Client: The target is DUF465 domain-containing protein: MPDQDQADIRLTLARLRQEHEDYDAAINAMIQTSCDALRIQRMKKKKLAVKDKMTQIEDQVIPDIIA
The starting nanobody, numbered sequentially, is: QVQLQESGGGLVQAGGSLRLSCAASGGTLLLRAMAWFRQAPGKAREFAAGIELLDGDTDYEDSVKGRFTISRDNAKNTMYLQMNSLKPEDTAVYYCAAALLSRIPGFSDEKSYSYWGKGTQVTVSS

The predicted pose of the binder on its target:
Amino acid sequence: MPDQDQADIRLTLARLRQEHEDYDAAINAMIQTSCDALRIQRMKKKKLAVKDKMTQIEDQVIPDIIA
Amino acid sequence: QVQLQESGGGLVQAGGSLRLSCAASGGTLLLRAMAWFRQAPGKAREFAAGIELLDGDTDYEDSVKGRFTISRDNAKNTMYLQMNSLKPEDTAVYYCAAALLSRIPGFSDEKSYSYWGKGTQVTVSS
Repeated sequence: MPDQDQADIRLTLARLRQEHEDYDAAINAMIQTSCDALRIQRMKKKKLAVKDKMTQIEDQVIPDIIA
Repeated sequence: QVQLQESGGGLVQAGGSLRLSCAASGGTLLLRAMAWFRQAPGKAREFAAGIELLDGDTDYEDSVKGRFTISRDNAKNTMYLQMNSLKPEDTAVYYCAAALLSRIPGFSDEKSYSYWGKGTQVTVSS
């Protein structure tokens, strides 16, 4: 079912986008409360890993036709 | 639709080593994490080791830490468990499990894993 495969990919991208935003918000809060720098850096690496995966999956999205 | 197949189980003497493999096929692009769980006879299935596929972070149950090493070959979609210094209490059926990107898994929480292999027997004799 090609349409279902695209729906699953798009759903996954939407959830990863939300996760990326959640990491960003968490990092900002950690900075504002002067959280340990090593812990902040580990969180930034996790945010980057999510972004990299989103990019990989975006290559599988079939664009809509633009009239 | 993800299919997991374990291999590498068997009989080994205490103090010996064994390497388990879990080959993943199907929709592997959408996987977040893979893990090994084990179940000894008459006991509940327990987490042994897990790996986050996005960044390579690992976690281990305390009783195997330092003796077991989980790893993955991304090109082959295969996860490995190197088991060293094996003890009779490591005797169990070892299950490969995989979690989807759409879930945020706790490594040790069985409910986080959507796909499971059939298991491979590891028996450690004294």

Consultant: All structures and binding effects here come from computed models of the complex, not from measurements.

Client: What happens with binder replacements arginine 32 to serine and serine 102 to glycine?

Consultant: The variant ranks worse than the start. Arg32 had a salt bridge to target Glu19, while Ser102 only grazed target Arg15. No reliable binding pose emerges now, plausibly because the charge pair is gone.

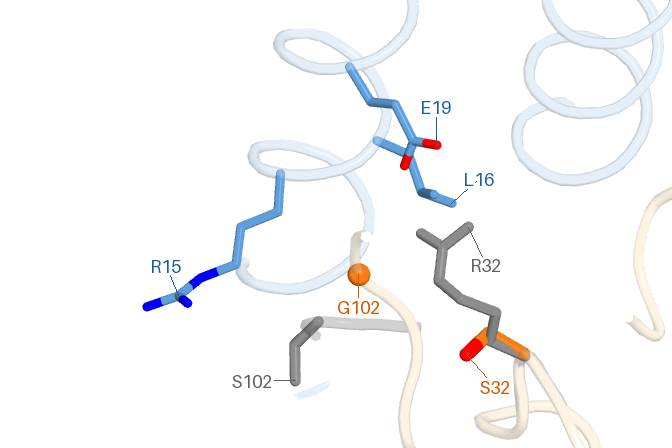
Arginine 32 to serine and serine 102 to glycine are overlaid on the earlier pose, old side chains gray, new ones orange, and target Arg15, Leu16 and Glu19 blue. These views use one predicted model apiece and draw its polar contacts as dashes; the discussion ignores those that don't recur across predictions.

Client: And leucine 30 to glycine with serine 102 to threonine?

Consultant: This also underperforms the start in silico. Glycine removes the side chain that rested against target Thr12 and may loosen the binder's CDR1 loop, but the variant's placement is too uncertain to tell.

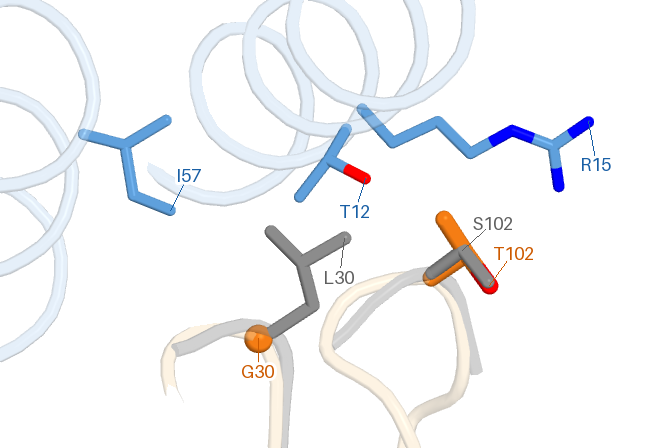
Leucine 30 to glycine and serine 102 to threonine are overlaid near target Thr12, Arg15 and Ile57.

Client: What about leucine 29 to tyrosine, aspartate 55 to asparagine and serine 102 to threonine?

Consultant: They rank far worse, so the start remains the running best. Leu29 lay against target Gln56, Ile57 and Gln60, and Asp55 paired with target Lys46. With three changes and no dependable pose, the cause stays open.

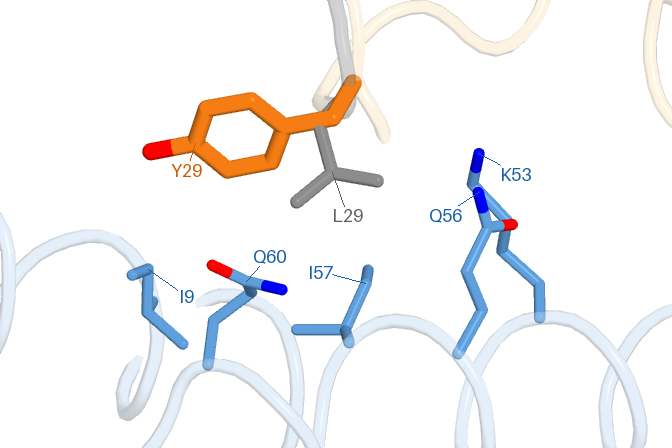
Leucine 29 to tyrosine is overlaid near target Gln56, Ile57 and Gln60.

Client: How do aspartate 55 to tyrosine and serine 102 to tyrosine fare?

Consultant: They rank better, giving a new running best. In CDR2, Tyr55 trades the salt bridge for a hydrogen bond to target Glu19 and packing against target Tyr23, Lys46 and Val50. In CDR3, Tyr102 leans on target Arg15, and binder Leu30 also reaches target Asp8. Broader contact may outweigh the lost charge pair.

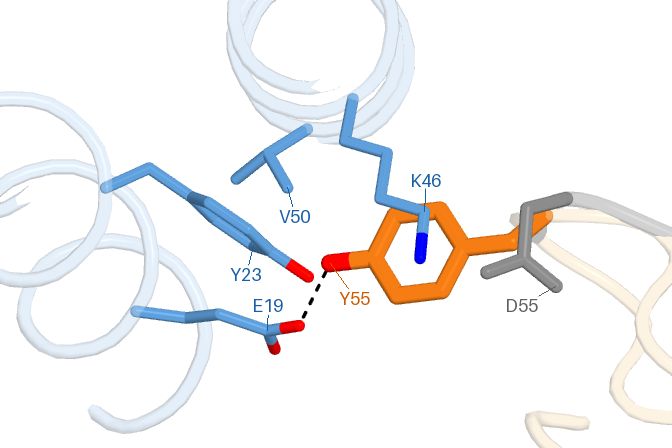
Aspartate 55 to tyrosine appears on the new pose with target Glu19, Tyr23, Lys46 and Val50.

Client: And glutamate 52 to aspartate, leucine 54 to isoleucine and tyrosine 55 to isoleucine?

Consultant: These outperform the running best in silico, and all three carry forward. Position 52 has no steady target contact either way, and Ile54 keeps leucine's contacts with target Ala49, Val50 and Lys53. Ile55 retains only target Lys46, so the contacts do not explain the gain.

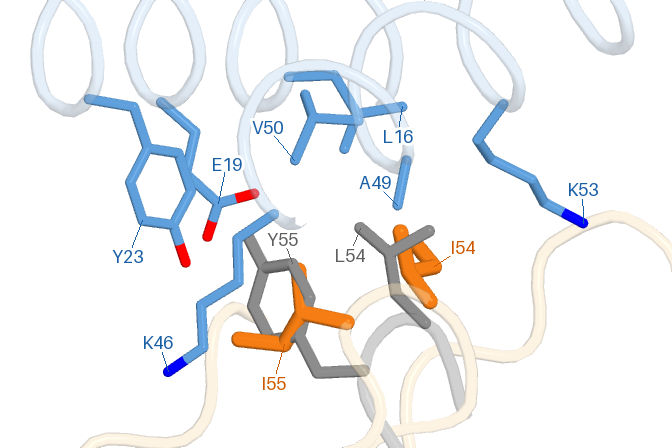
Leucine 54 to isoleucine and tyrosine 55 to isoleucine appear with target Lys46, Ala49, Val50 and Lys53.

Client: What of leucine 29 to aspartate with isoleucine 55 to phenylalanine?

Consultant: That is expected to be a much weaker binder. Asp29 keeps the backbone hydrogen bond to target Lys53 and bonds to target Gln60, but loses leucine's packing. Phe55 touches more of the target, while binder Ile54 loses target Val50. Putting a charge beside the target's nonpolar Ile57 may be costly, though Phe55 could contribute.

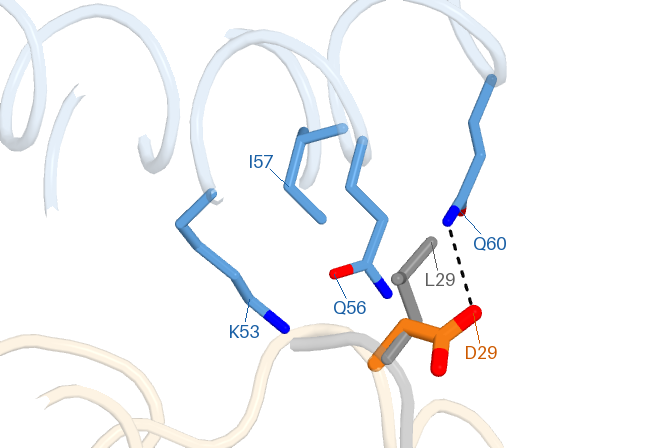
Leucine 29 to aspartate is shown with target Lys53, Gln56, Ile57 and Gln60.

Client: And leucine 101 to valine alone?

Consultant: It ranks better and joins the running best. Leu101 was by now touching only target Thr12; Val101 meets both Thr12 and Leu16, and binder Tyr102 gains packing against target Asp8. The shorter, branched side chain probably seats CDR3 more snugly on this helix.

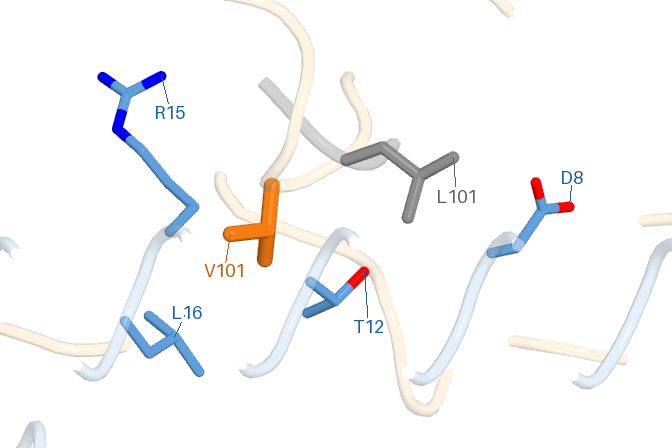
Leucine 101 to valine is shown with target Asp8, Thr12 and Leu16.

Client: What does tyrosine 102 to threonine do?

Consultant: It gives a stronger predicted binder and is kept. The ring's hydrogen bond and packing with target Asp8 disappear, but Thr102 still touches target Leu11 and gains a backbone hydrogen bond to target Arg15. A smaller residue may let the loop approach more closely.

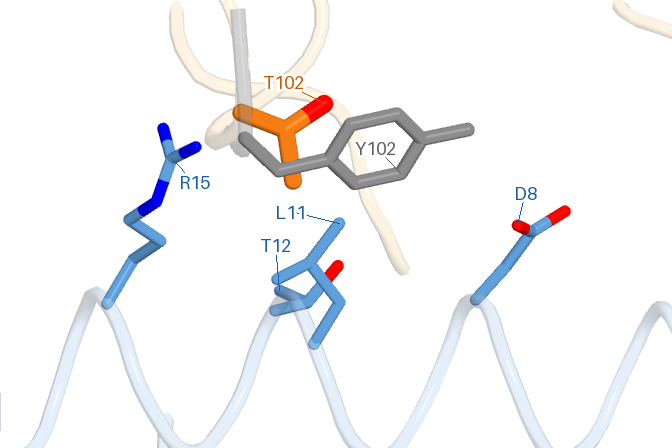
Tyrosine 102 to threonine appears beside target Asp8, Leu11 and Arg15.

Client: How about leucine 29 to arginine, leucine 30 to alanine and arginine 32 to lysine?

Consultant: This trial ranks far worse. No convincing pose is found once all three CDR1 contacts change, including Leu30, which covered target Asp8, Ile9, Thr12 and Ile57. Keeping a positive charge at 32 is not enough in this combination.

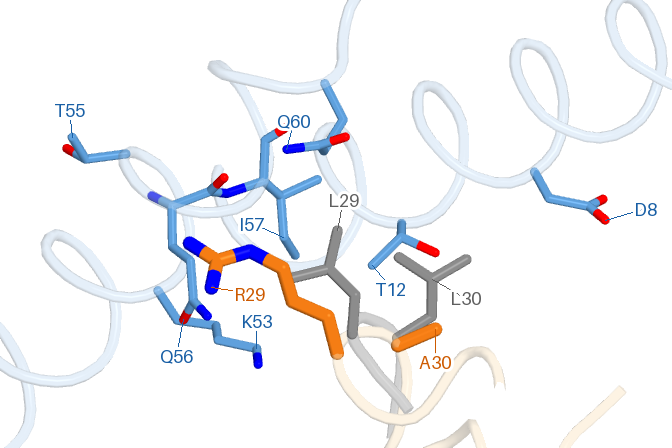
Leucine 29 to arginine and leucine 30 to alanine are overlaid near target Thr12, Ile57 and Gln60.

Client: And leucine 29 to phenylalanine, leucine 30 to tyrosine and threonine 102 to valine?

Consultant: They underperform heavily in silico. Phe29 loses target Gln56 and Ile57. Tyr30 hydrogen-bonds to target Gln60 but keeps only Ile9 of its packing partners, and Val102 loses the backbone bond to target Arg15. Neither ring packs against Ile57, suggesting that leucines fit this surface better.

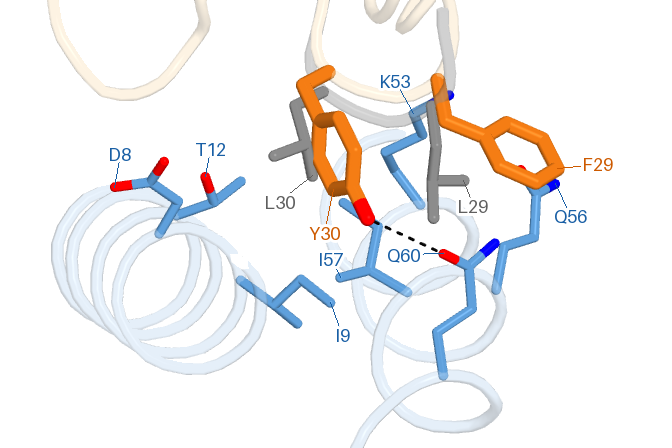
Leucine 29 to phenylalanine and leucine 30 to tyrosine appear with target Ile9, Ile57 and Gln60.

Client: What about phenylalanine 107 to proline?

Consultant: The ranking is essentially unchanged, and Phe107 stays. Neither residue makes steady contact with the target from this CDR3 position, which probably explains the tolerance.

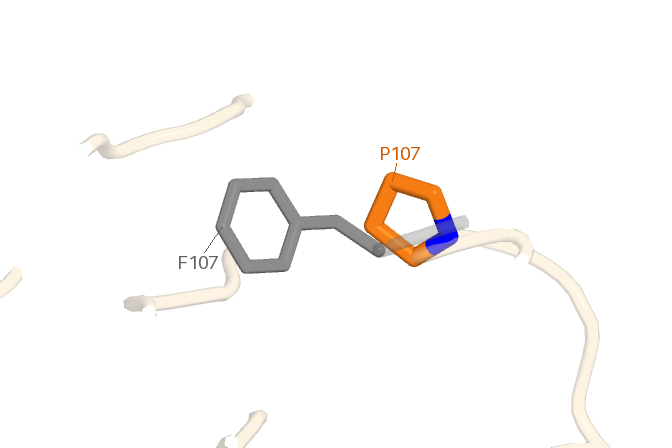
Phenylalanine 107 to proline is shown with no target residue close enough to draw.

Client: And arginine 32 to tyrosine?

Consultant: A much weaker binder is expected. Neutral tyrosine cannot reproduce the salt bridge to target Glu19, and the nanobody has no trustworthy placement. This single replacement points to Arg32 as an anchor.

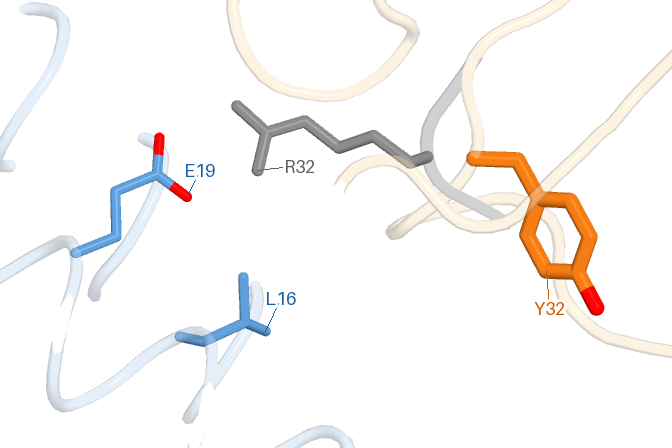
Arginine 32 to tyrosine is overlaid near target Leu16 and Glu19.

Client: How does leucine 30 to alanine fare alone?

Consultant: It ranks worse. Leucine spanned target Asp8, Ile9, Thr12 and Ile57, whereas alanine merely brushes Thr12. A methyl group seems too short to bridge these helical stretches.

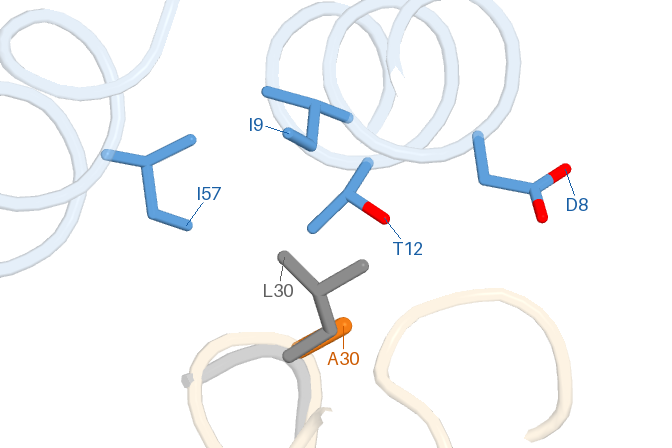
Leucine 30 to alanine appears with target Asp8, Ile9, Thr12 and Ile57.

Client: And arginine 32 to glutamine?

Consultant: In silico, it underperforms by a wide margin. Gln32 only skims target Thr12, Leu16 and Glu19. Binder Val101 shifts from target Thr12 and Leu16 to Arg15, and binder Thr102 loses target Leu11. The salt bridge therefore appears to help position CDR3 as well.

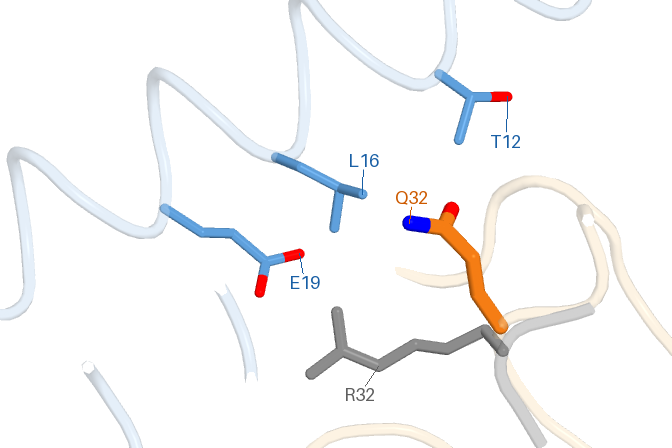
Arginine 32 to glutamine is shown with target Thr12, Leu16 and Glu19.

Client: What about arginine 32 to tryptophan with threonine 102 to glutamate?

Consultant: The pair ranks far worse. Its pose is unresolved; losing the bridge to target Glu19 is a likely cause, and the effect of Glu102 cannot be separated.

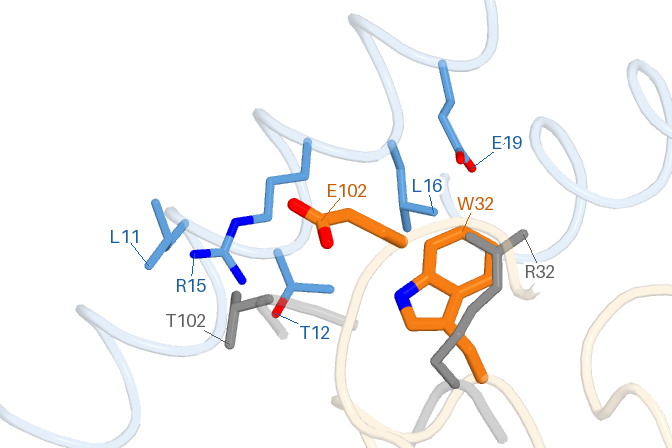
Arginine 32 to tryptophan and threonine 102 to glutamate appear with target Leu11, Arg15 and Glu19.

Client: And isoleucine 55 to valine?

Consultant: It ranks about level, so Ile55 stays. Val55 keeps target Lys46 and adds target Tyr23, showing that an extra contact need not improve the prediction.

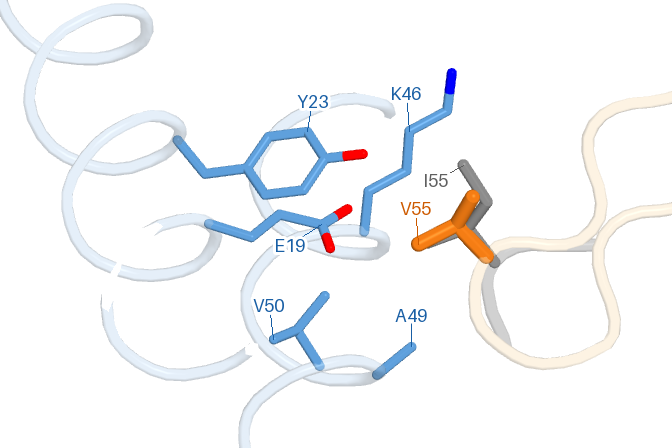
Isoleucine 55 to valine is shown with target Tyr23 and Lys46.

Client: What about leucine 30 to isoleucine with threonine 102 to alanine?

Consultant: Predicted binding is weaker. Ile30 holds target Asp8 and Thr12 but loses Ile9 and Ile57, and binder Ile54 loses target Ala49. Ala102 preserves threonine's contacts, so the altered branching at 30 is the likelier cause, though it is not isolated.

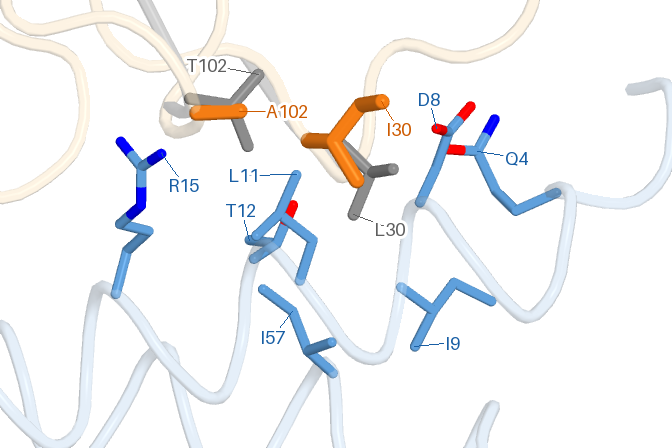
Leucine 30 to isoleucine and threonine 102 to alanine appear with target Ile9, Thr12, Arg15 and Ile57.

Client: Which design is best overall?

Consultant: The one carrying Asp52, Ile54, Ile55, Val101 and Thr102 ranks far better than the start, with a confidently predicted interface: QVQLQESGGGLVQAGGSLRLSCAASGGTLLLRAMAWFRQAPGKAREFAAGIDLIIGDTDYEDSVKGRFTISRDNAKNTMYLQMNSLKPEDTAVYYCAAALVTRIPGFSDEKSYSYWGKGTQVTVSS

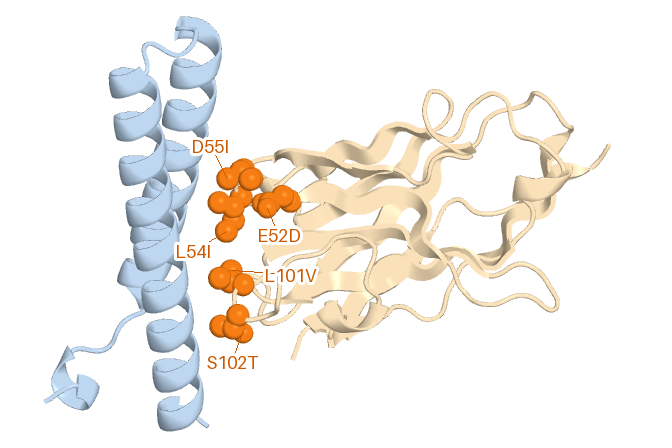
The whole complex shows the target in pale blue, the binder in pale orange and side chains that differ from the start as orange spheres.

Client: What does this target want from a binder?

Consultant: The predictions favor arginine at binder position 32, paired with target Glu19, and leucines at 29 and 30 around target Ile57, although 29 is never changed alone. In CDR3 they favor compact residues: valine at 101 against target Thr12 and Leu16, and threonine at 102 by target Leu11 and Arg15. In CDR2, the preferred design sets Ile54 against target Ala49, Val50 and Lys53, while isoleucine or valine at 55 and the unchanged, acidic Asp57 engage target Lys46. The predictions disfavor neutral residues at 32, shrinking Leu30, and combinations that replace the leucines at 29 or 30 with charged or aromatic side chains.